Side-chain replacements in a minibinder against ACB domain-containing protein

The target is ACB domain-containing protein, with the sequence: MSAEAKFNKAVSIVGSLPKDGPVQPTQDDQLTFYGLYKQATVGDVTSKRPGMFDLAGKYKWDAWNKNQGMSKEDAQQAYVDALLEILKKHEDEGDSAQYIEQIQNA

The starting minibinder has the sequence: SMIEAQIRALEDLIRQFEDVIDEVEEKEPQILPVVKDTVEEYKELLEAFRRSKETGEKIYTAEEREEQLRKIRKVLRELREFLASQ

The two are predicted to dock like this:
Amino acid sequence: MSAEAKFNKAVSIVGSLPKDGPVQPTQDDQLTFYGLYKQATVGDVTSKRPGMFDLAGKYKWDAWNKNQGMSKEDAQQAYVDALLEILKKHEDEGDSAQYIEQIQNA
Amino acid sequence: SMIEAQIRALEDLIRQFEDVIDEVEEKEPQILPVVKDTVEEYKELLEAFRRSKETGEKIYTAEEREEQLRKIRKVLRELREFLASQ
Repeated sequence: MSAEAKFNKAVSIVGSLPKDGPVQPTQDDQLTFYGLYKQATVGDVTSKRPGMFDLAGKYKWDAWNKNQGMSKEDAQQAYVDALLEILKKHEDEGDSAQYIEQIQNA
Repeated sequence: SMIEAQIRALEDLIRQFEDVIDEVEEKEPQILPVVKDTVEEYKELLEAFRRSKETGEKIYTAEEREEQLRKIRKVLRELREFLASQ
């Protein structure tokens, strides 16, 4: 199973999680997903860190930059692993077991 | 004077940022160091404003200082909105 196929499934699942469901990624989880997504699709950040007038840009940049040096394939796998960790905590709730199976069979 | 009013405005903004630090720590601890570092940058900007008033050194124009204040107000508004979405 390719890391890219599992990654694409994981991204779809994160974007489709029910707002009223048992799986609610924290804002910290969302920053982690953002940073790994950028690393997986673009690679290392090359822009300058935003300055004092762009606070949100700073913490988004930091989330991306902490993955510097990670290959796109490794970032894809890390994204998948981060989602699986969350889903496994809720494996007996909602659709979590189905999501885990979908990722594993992608 | 204009620069005195701008100094007071920046002091007030810094105080408002400091007032939300506990909420950031509770709700969004991952960004707390970034928020604190940014407040320290605003304090450095305040010292630049104060030095200009005291010595006449022209670091920024009055228009530049006003634009900086507008940008900092926007950052504070965005941070409060982000915290409220939790």

All structures and effects described here are computed predictions, and no binding has been measured.

The first step applies Q30R/V34I to the starting design, which serves as the parent until a variant outperforms it. Predicted binding is unchanged. Binder Gln30 hydrogen-bonds to target Asp28, whereas Arg30 forms a salt bridge with it and a hydrogen bond to target Thr32. The arginine also lies near target Lys66, where repulsion may offset these gains. Binder Ile34 keeps valine's contacts with target Lys58 and Tyr59 but trades Leu55 for Asp62.

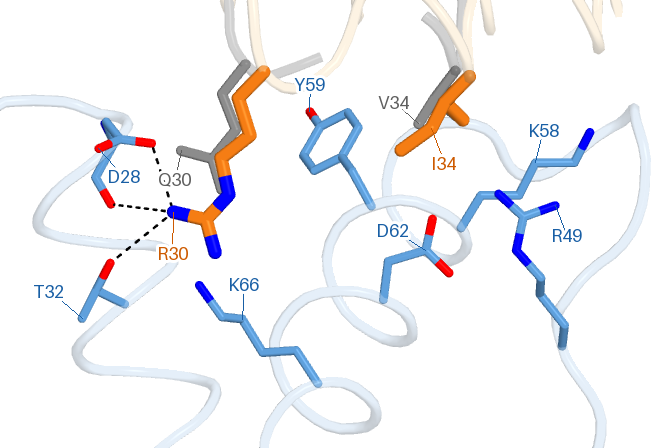
Q30R/V34I, with old side chains in gray, new ones in orange and target residues, including Asp28, Tyr59 and Lys66, in blue. Only one of the repeated predictions is pictured each time, with dashes for its possible hydrogen bonds; only those that persist from model to model count as bonds in the text.

Q86K, at the binder's C-terminus, has a neutral predicted effect. Lysine rests against target Gln27 as glutamine does, and its charge finds no partner.

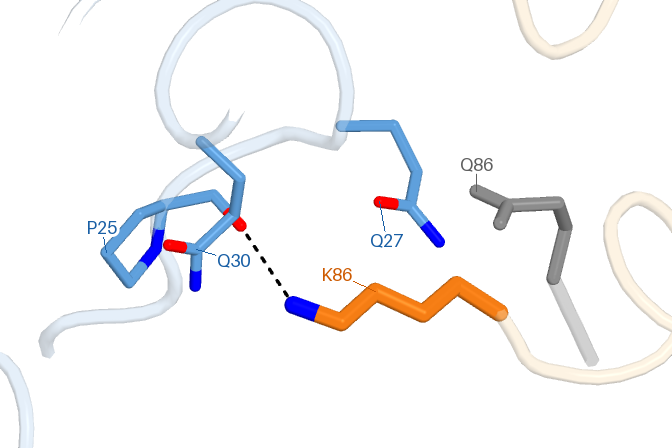
Q86K beside target Pro25, Gln27 and Gln30.

With Y42F in the binder's second helix, predicted affinity holds steady. Removing the hydroxyl loses a hydrogen bond to the backbone of target Met52, but the ring still lies against that residue, suggesting that the bond is dispensable.

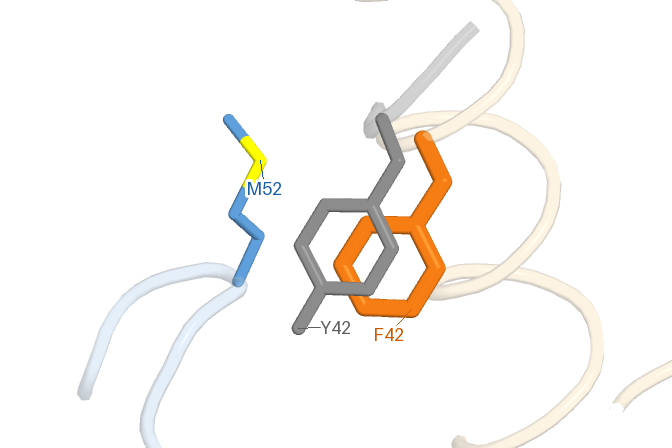
Y42F beside target Met52.

The replacement Q68V, in the third helix, leaves predicted binding unchanged. Both side chains touch Phe53 in a target loop. Binder Leu45 also gains contact with target Met52 and Phe53, without evident benefit.

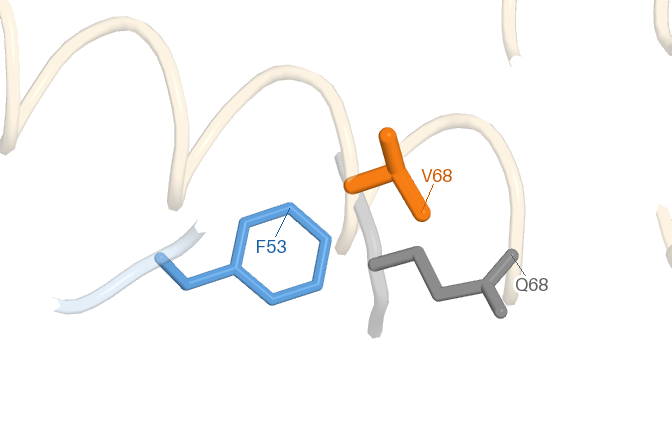
Q68V next to target Phe53.

By the model, Q30T is about as likely to bind as the parent. The shorter threonine only grazes target Asp28, giving up the hydrogen bond to it and the contact with target Leu31. Glutamine's interactions therefore seem to contribute little.

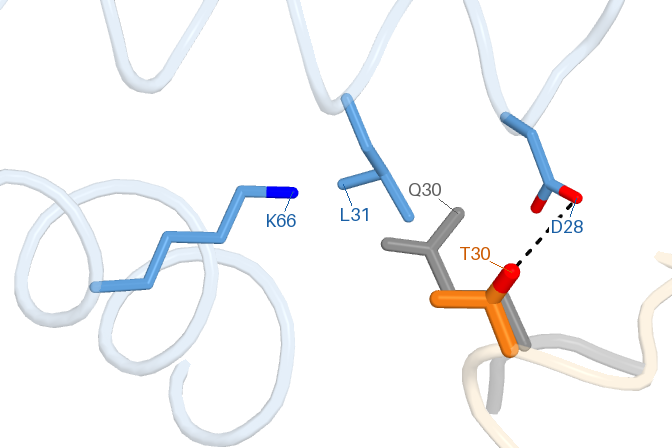
Q30T with target Asp28, Leu31 and Lys66.

K71R makes no appreciable difference to predicted affinity. Lysine and arginine both offer a long, flexible, positively charged side chain, and either lies against target Phe53 from this third-helix position.

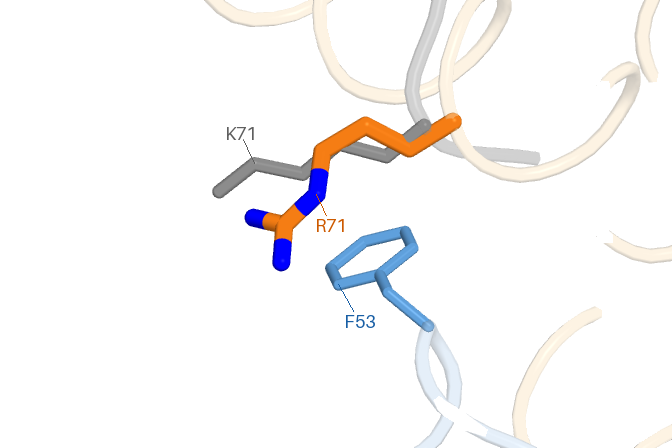
K71R against target Phe53.

One turn along that helix, V75I causes predicted affinity to fall sharply. The parent's Val75 contacts target Phe53 and Leu55, and an extra methyl group may be too much for a close fit. The model cannot place the variant reliably, so crowding remains an inference.

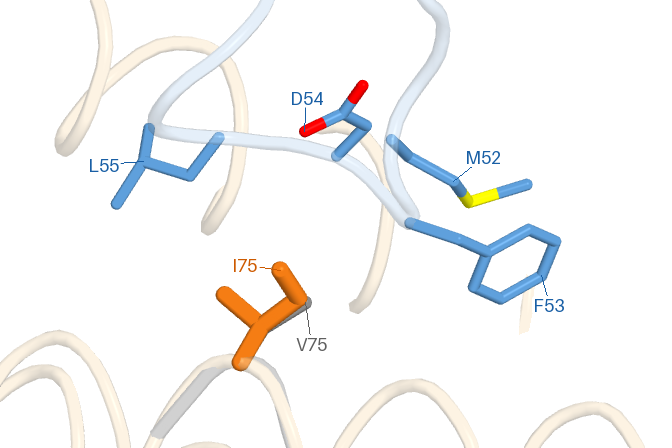
V75I with target Met52, Phe53, Asp54 and Leu55.

The next step combines E41F/Y42F, and the predicted effect is strongly negative. In the parent, Glu41 touches target Met52 and forms a salt bridge with target Lys58, which phenylalanine cannot do. No dependable complex emerges, but the tolerance of Y42F alone points toward position 41.

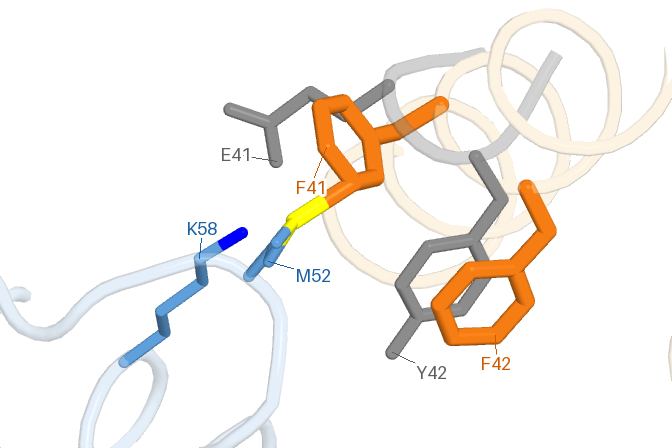
E41F/Y42F near target Met52 and Lys58.

Predicted binding stays level with Q30I. Isoleucine remains against target Asp28 but loses the hydrogen bond and the contact with target Leu31, so hydrophobic character alone appears to offer no advantage here.

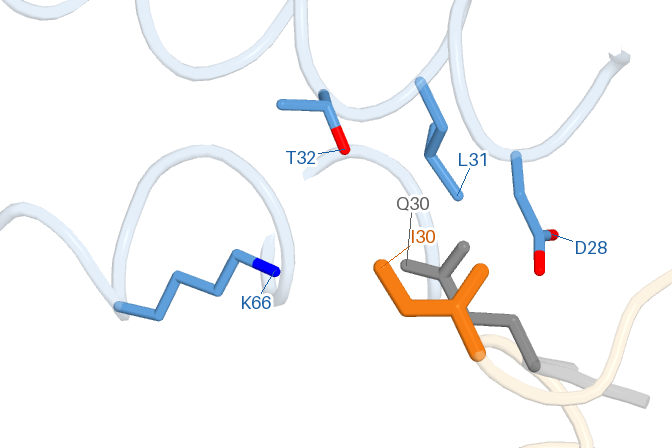
Q30I among target Asp28, Leu31, Thr32 and Lys66.

The K71I/V75I variant is far less likely to bind, by the model. Both original side chains touch target Phe53, but the variant's position is too uncertain to assign contacts. Since V75I alone produces a large loss, this step says little about Ile71.

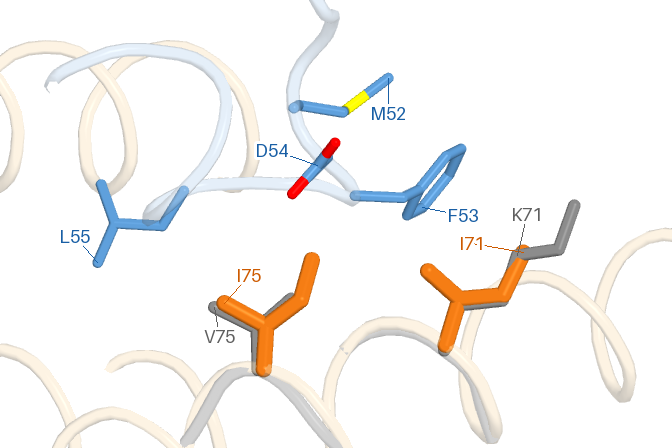
K71I/V75I with the target stretch from Met52 to Leu55.

Pairing E28Q/K71R leaves predicted affinity where it is. Binder Glu28, in a loop, touches target Gln27 and sits near the similarly charged target Asp28. Glutamine keeps the contact and removes the charge, while binder Arg71 still meets target Phe53. The repulsion thus appears to cost little.

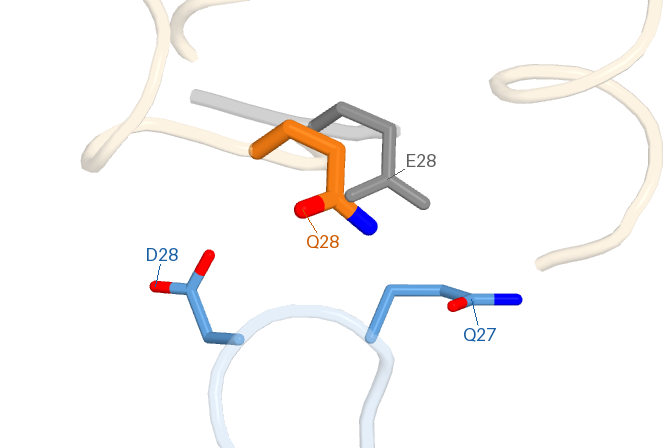
E28Q beside target Gln27 and Asp28.

With I72F, predicted binding is greatly reduced. The parent's Ile72, in the third helix, lies against target Phe53. A larger, rigid ring may not fit the same space, although there is no trustworthy model of the complex to confirm this.

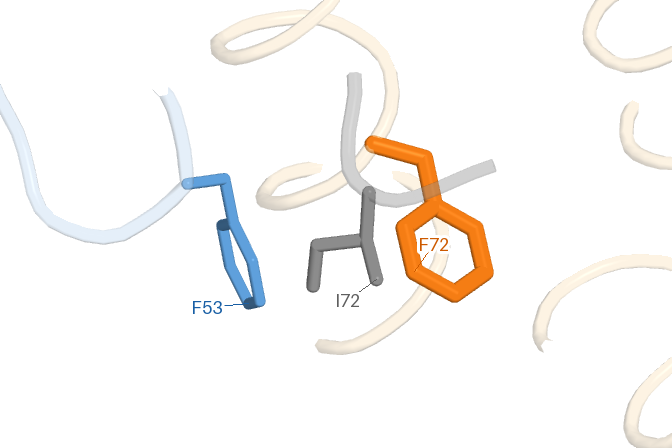
I72F next to target Phe53.

K71W has a negative predicted effect. Tryptophan contacts target Phe53 just as lysine and arginine do, so the contacts do not explain the loss. A preference for flexibility or positive charge is possible.

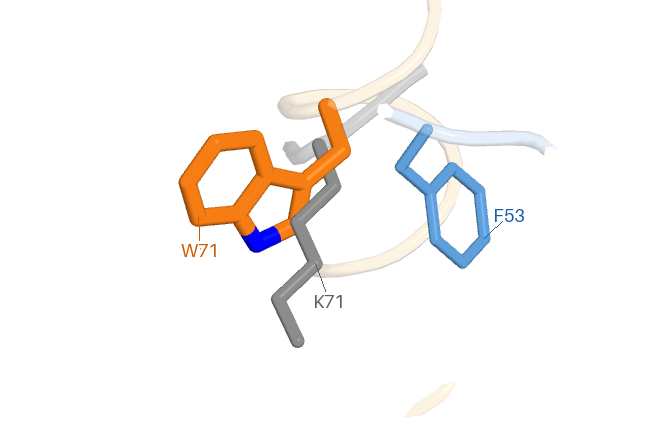
K71W against target Phe53.

When E41F is made alone, predicted affinity falls steeply, showing that the earlier loss does not require Y42F. The variant has no reliable placement on the target. Loss of the salt bridge to target Lys58 is a plausible cause, as is the bulk of a ring beside target Met52.

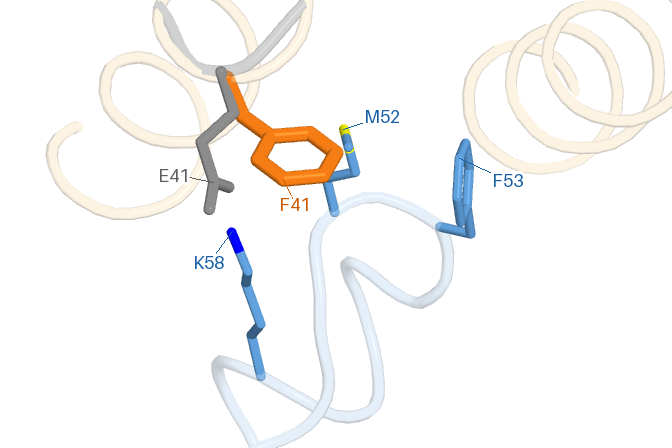
E41F with target Met52, Phe53 and Lys58.

V35L, in the second helix, leaves predicted binding unchanged. Leucine, although larger, makes only a glancing contact with target Leu55 where valine sits against it, and binder Pro29 now meets target Asp28. The starting design is still the parent.

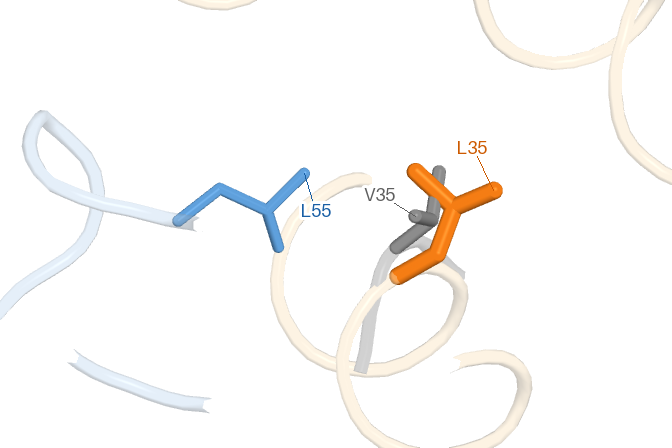
V35L beside target Leu55.

With V34A, predicted affinity rises sharply, and this variant becomes the parent. Alanine retains contact with Lys58 and Tyr59 on a target helix but no longer reaches target Leu55. Elsewhere, binder Asp37 gains a salt bridge with target Arg49, while binder Thr38 loses its hydrogen bond to target Lys58. The small side chain, which also suits a helix better than valine or isoleucine, may let the second helix settle into a position that allows the new charge pair.

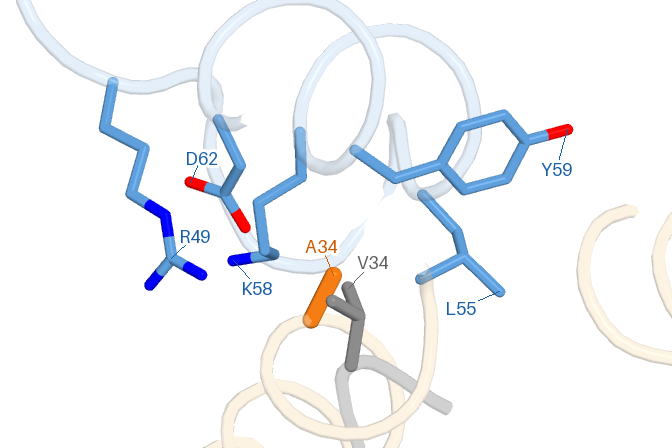
V34A among target Arg49, Leu55, Lys58, Tyr59 and Asp62.

Adding E28I/Q30M improves predicted binding, and both replacements are carried forward. In the Ala34 parent, Glu28 hydrogen-bonds to target Gln27, while binder Gln30 touches target Leu31 and hydrogen-bonds to target Lys66. Ile28 gives up its predecessor's hydrogen bond but stays against Gln27, without placing a negative charge near target Asp28. Met30 extends across target Asp28, Leu31, Ala63 and Lys66, with a backbone hydrogen bond to Asp28, which binder Pro29 now also touches. A long, flexible, nonpolar chain may cover this patch better than threonine or isoleucine, but neither replacement is tested alone, so the gain belongs to the pair.

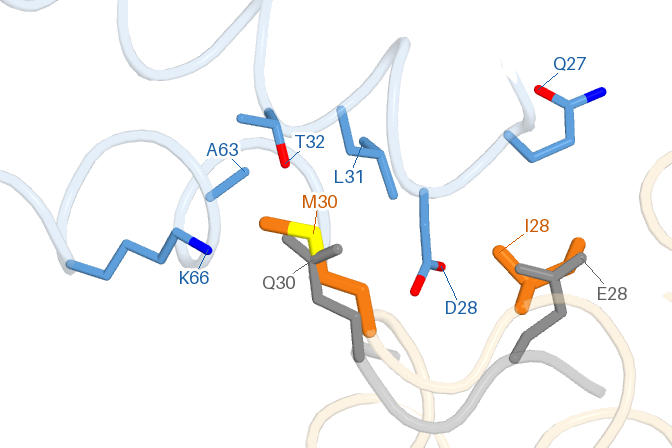
E28I/Q30M with target Gln27, Asp28, Leu31, Ala63 and Lys66.

On this parent, Y42F/L79F has a neutral predicted effect and is not retained. Binder Phe42 again touches target Met52 without the hydrogen bond, and binder Phe79 meets target Leu55 as leucine does. Binder Leu45 loses contact with Met52, and a hydrogen bond to target Gln27 passes from binder Ser85 to Gln86.

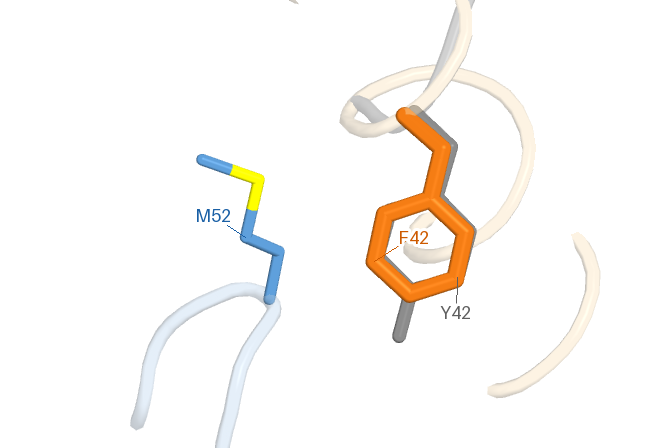
Y42F next to target Met52.

The best design overall carries E28I/Q30M/V34A and is, by the model, far more likely to bind than the starting design. Its sequence is: SMIEAQIRALEDLIRQFEDVIDEVEEKIPMILPAVKDTVEEYKELLEAFRRSKETGEKIYTAEEREEQLRKIRKVLRELREFLASQ

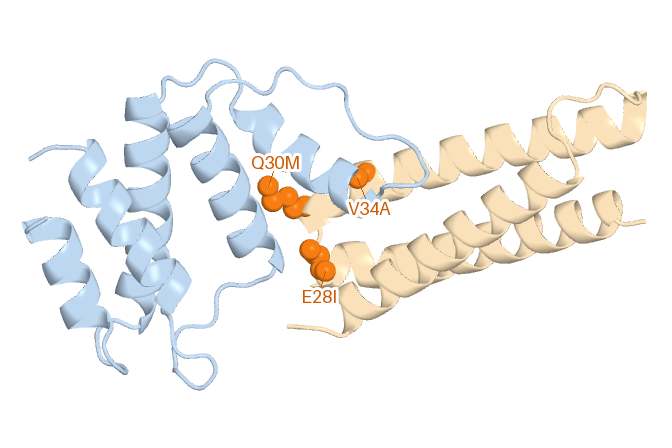
The final complex, with the target in pale blue, the binder in pale orange and the E28I/Q30M/V34A side chains as orange spheres.

The predictions favor a binder whose second and third helices fit closely around the target's hydrophobic Met52, Phe53 and Leu55. Binder Thr38, Tyr42 and Leu45 cover the methionine, Ile72 and Val75 meet the phenylalanine, and Val35, Val75 and Leu79 meet the leucine. Beside this patch, the favored arrangement has a small residue at binder position 34 against target Lys58 and Tyr59, with acidic side chains at binder positions 37 and 41 pairing with target Arg49 and Lys58. Binder Ile28 and Met30, taken together, suit the surface around target Gln27, Leu31 and Ala63.

The model disfavors added bulk around target Phe53, particularly isoleucine at binder position 75 or phenylalanine at 72, and to a lesser degree tryptophan at 71, where lysine or arginine serves. It also strongly disfavors exchanging binder Glu41 for phenylalanine. Binder positions 35, 42, 68, 79 and 86 accept the replacements tried, with little change in predicted binding.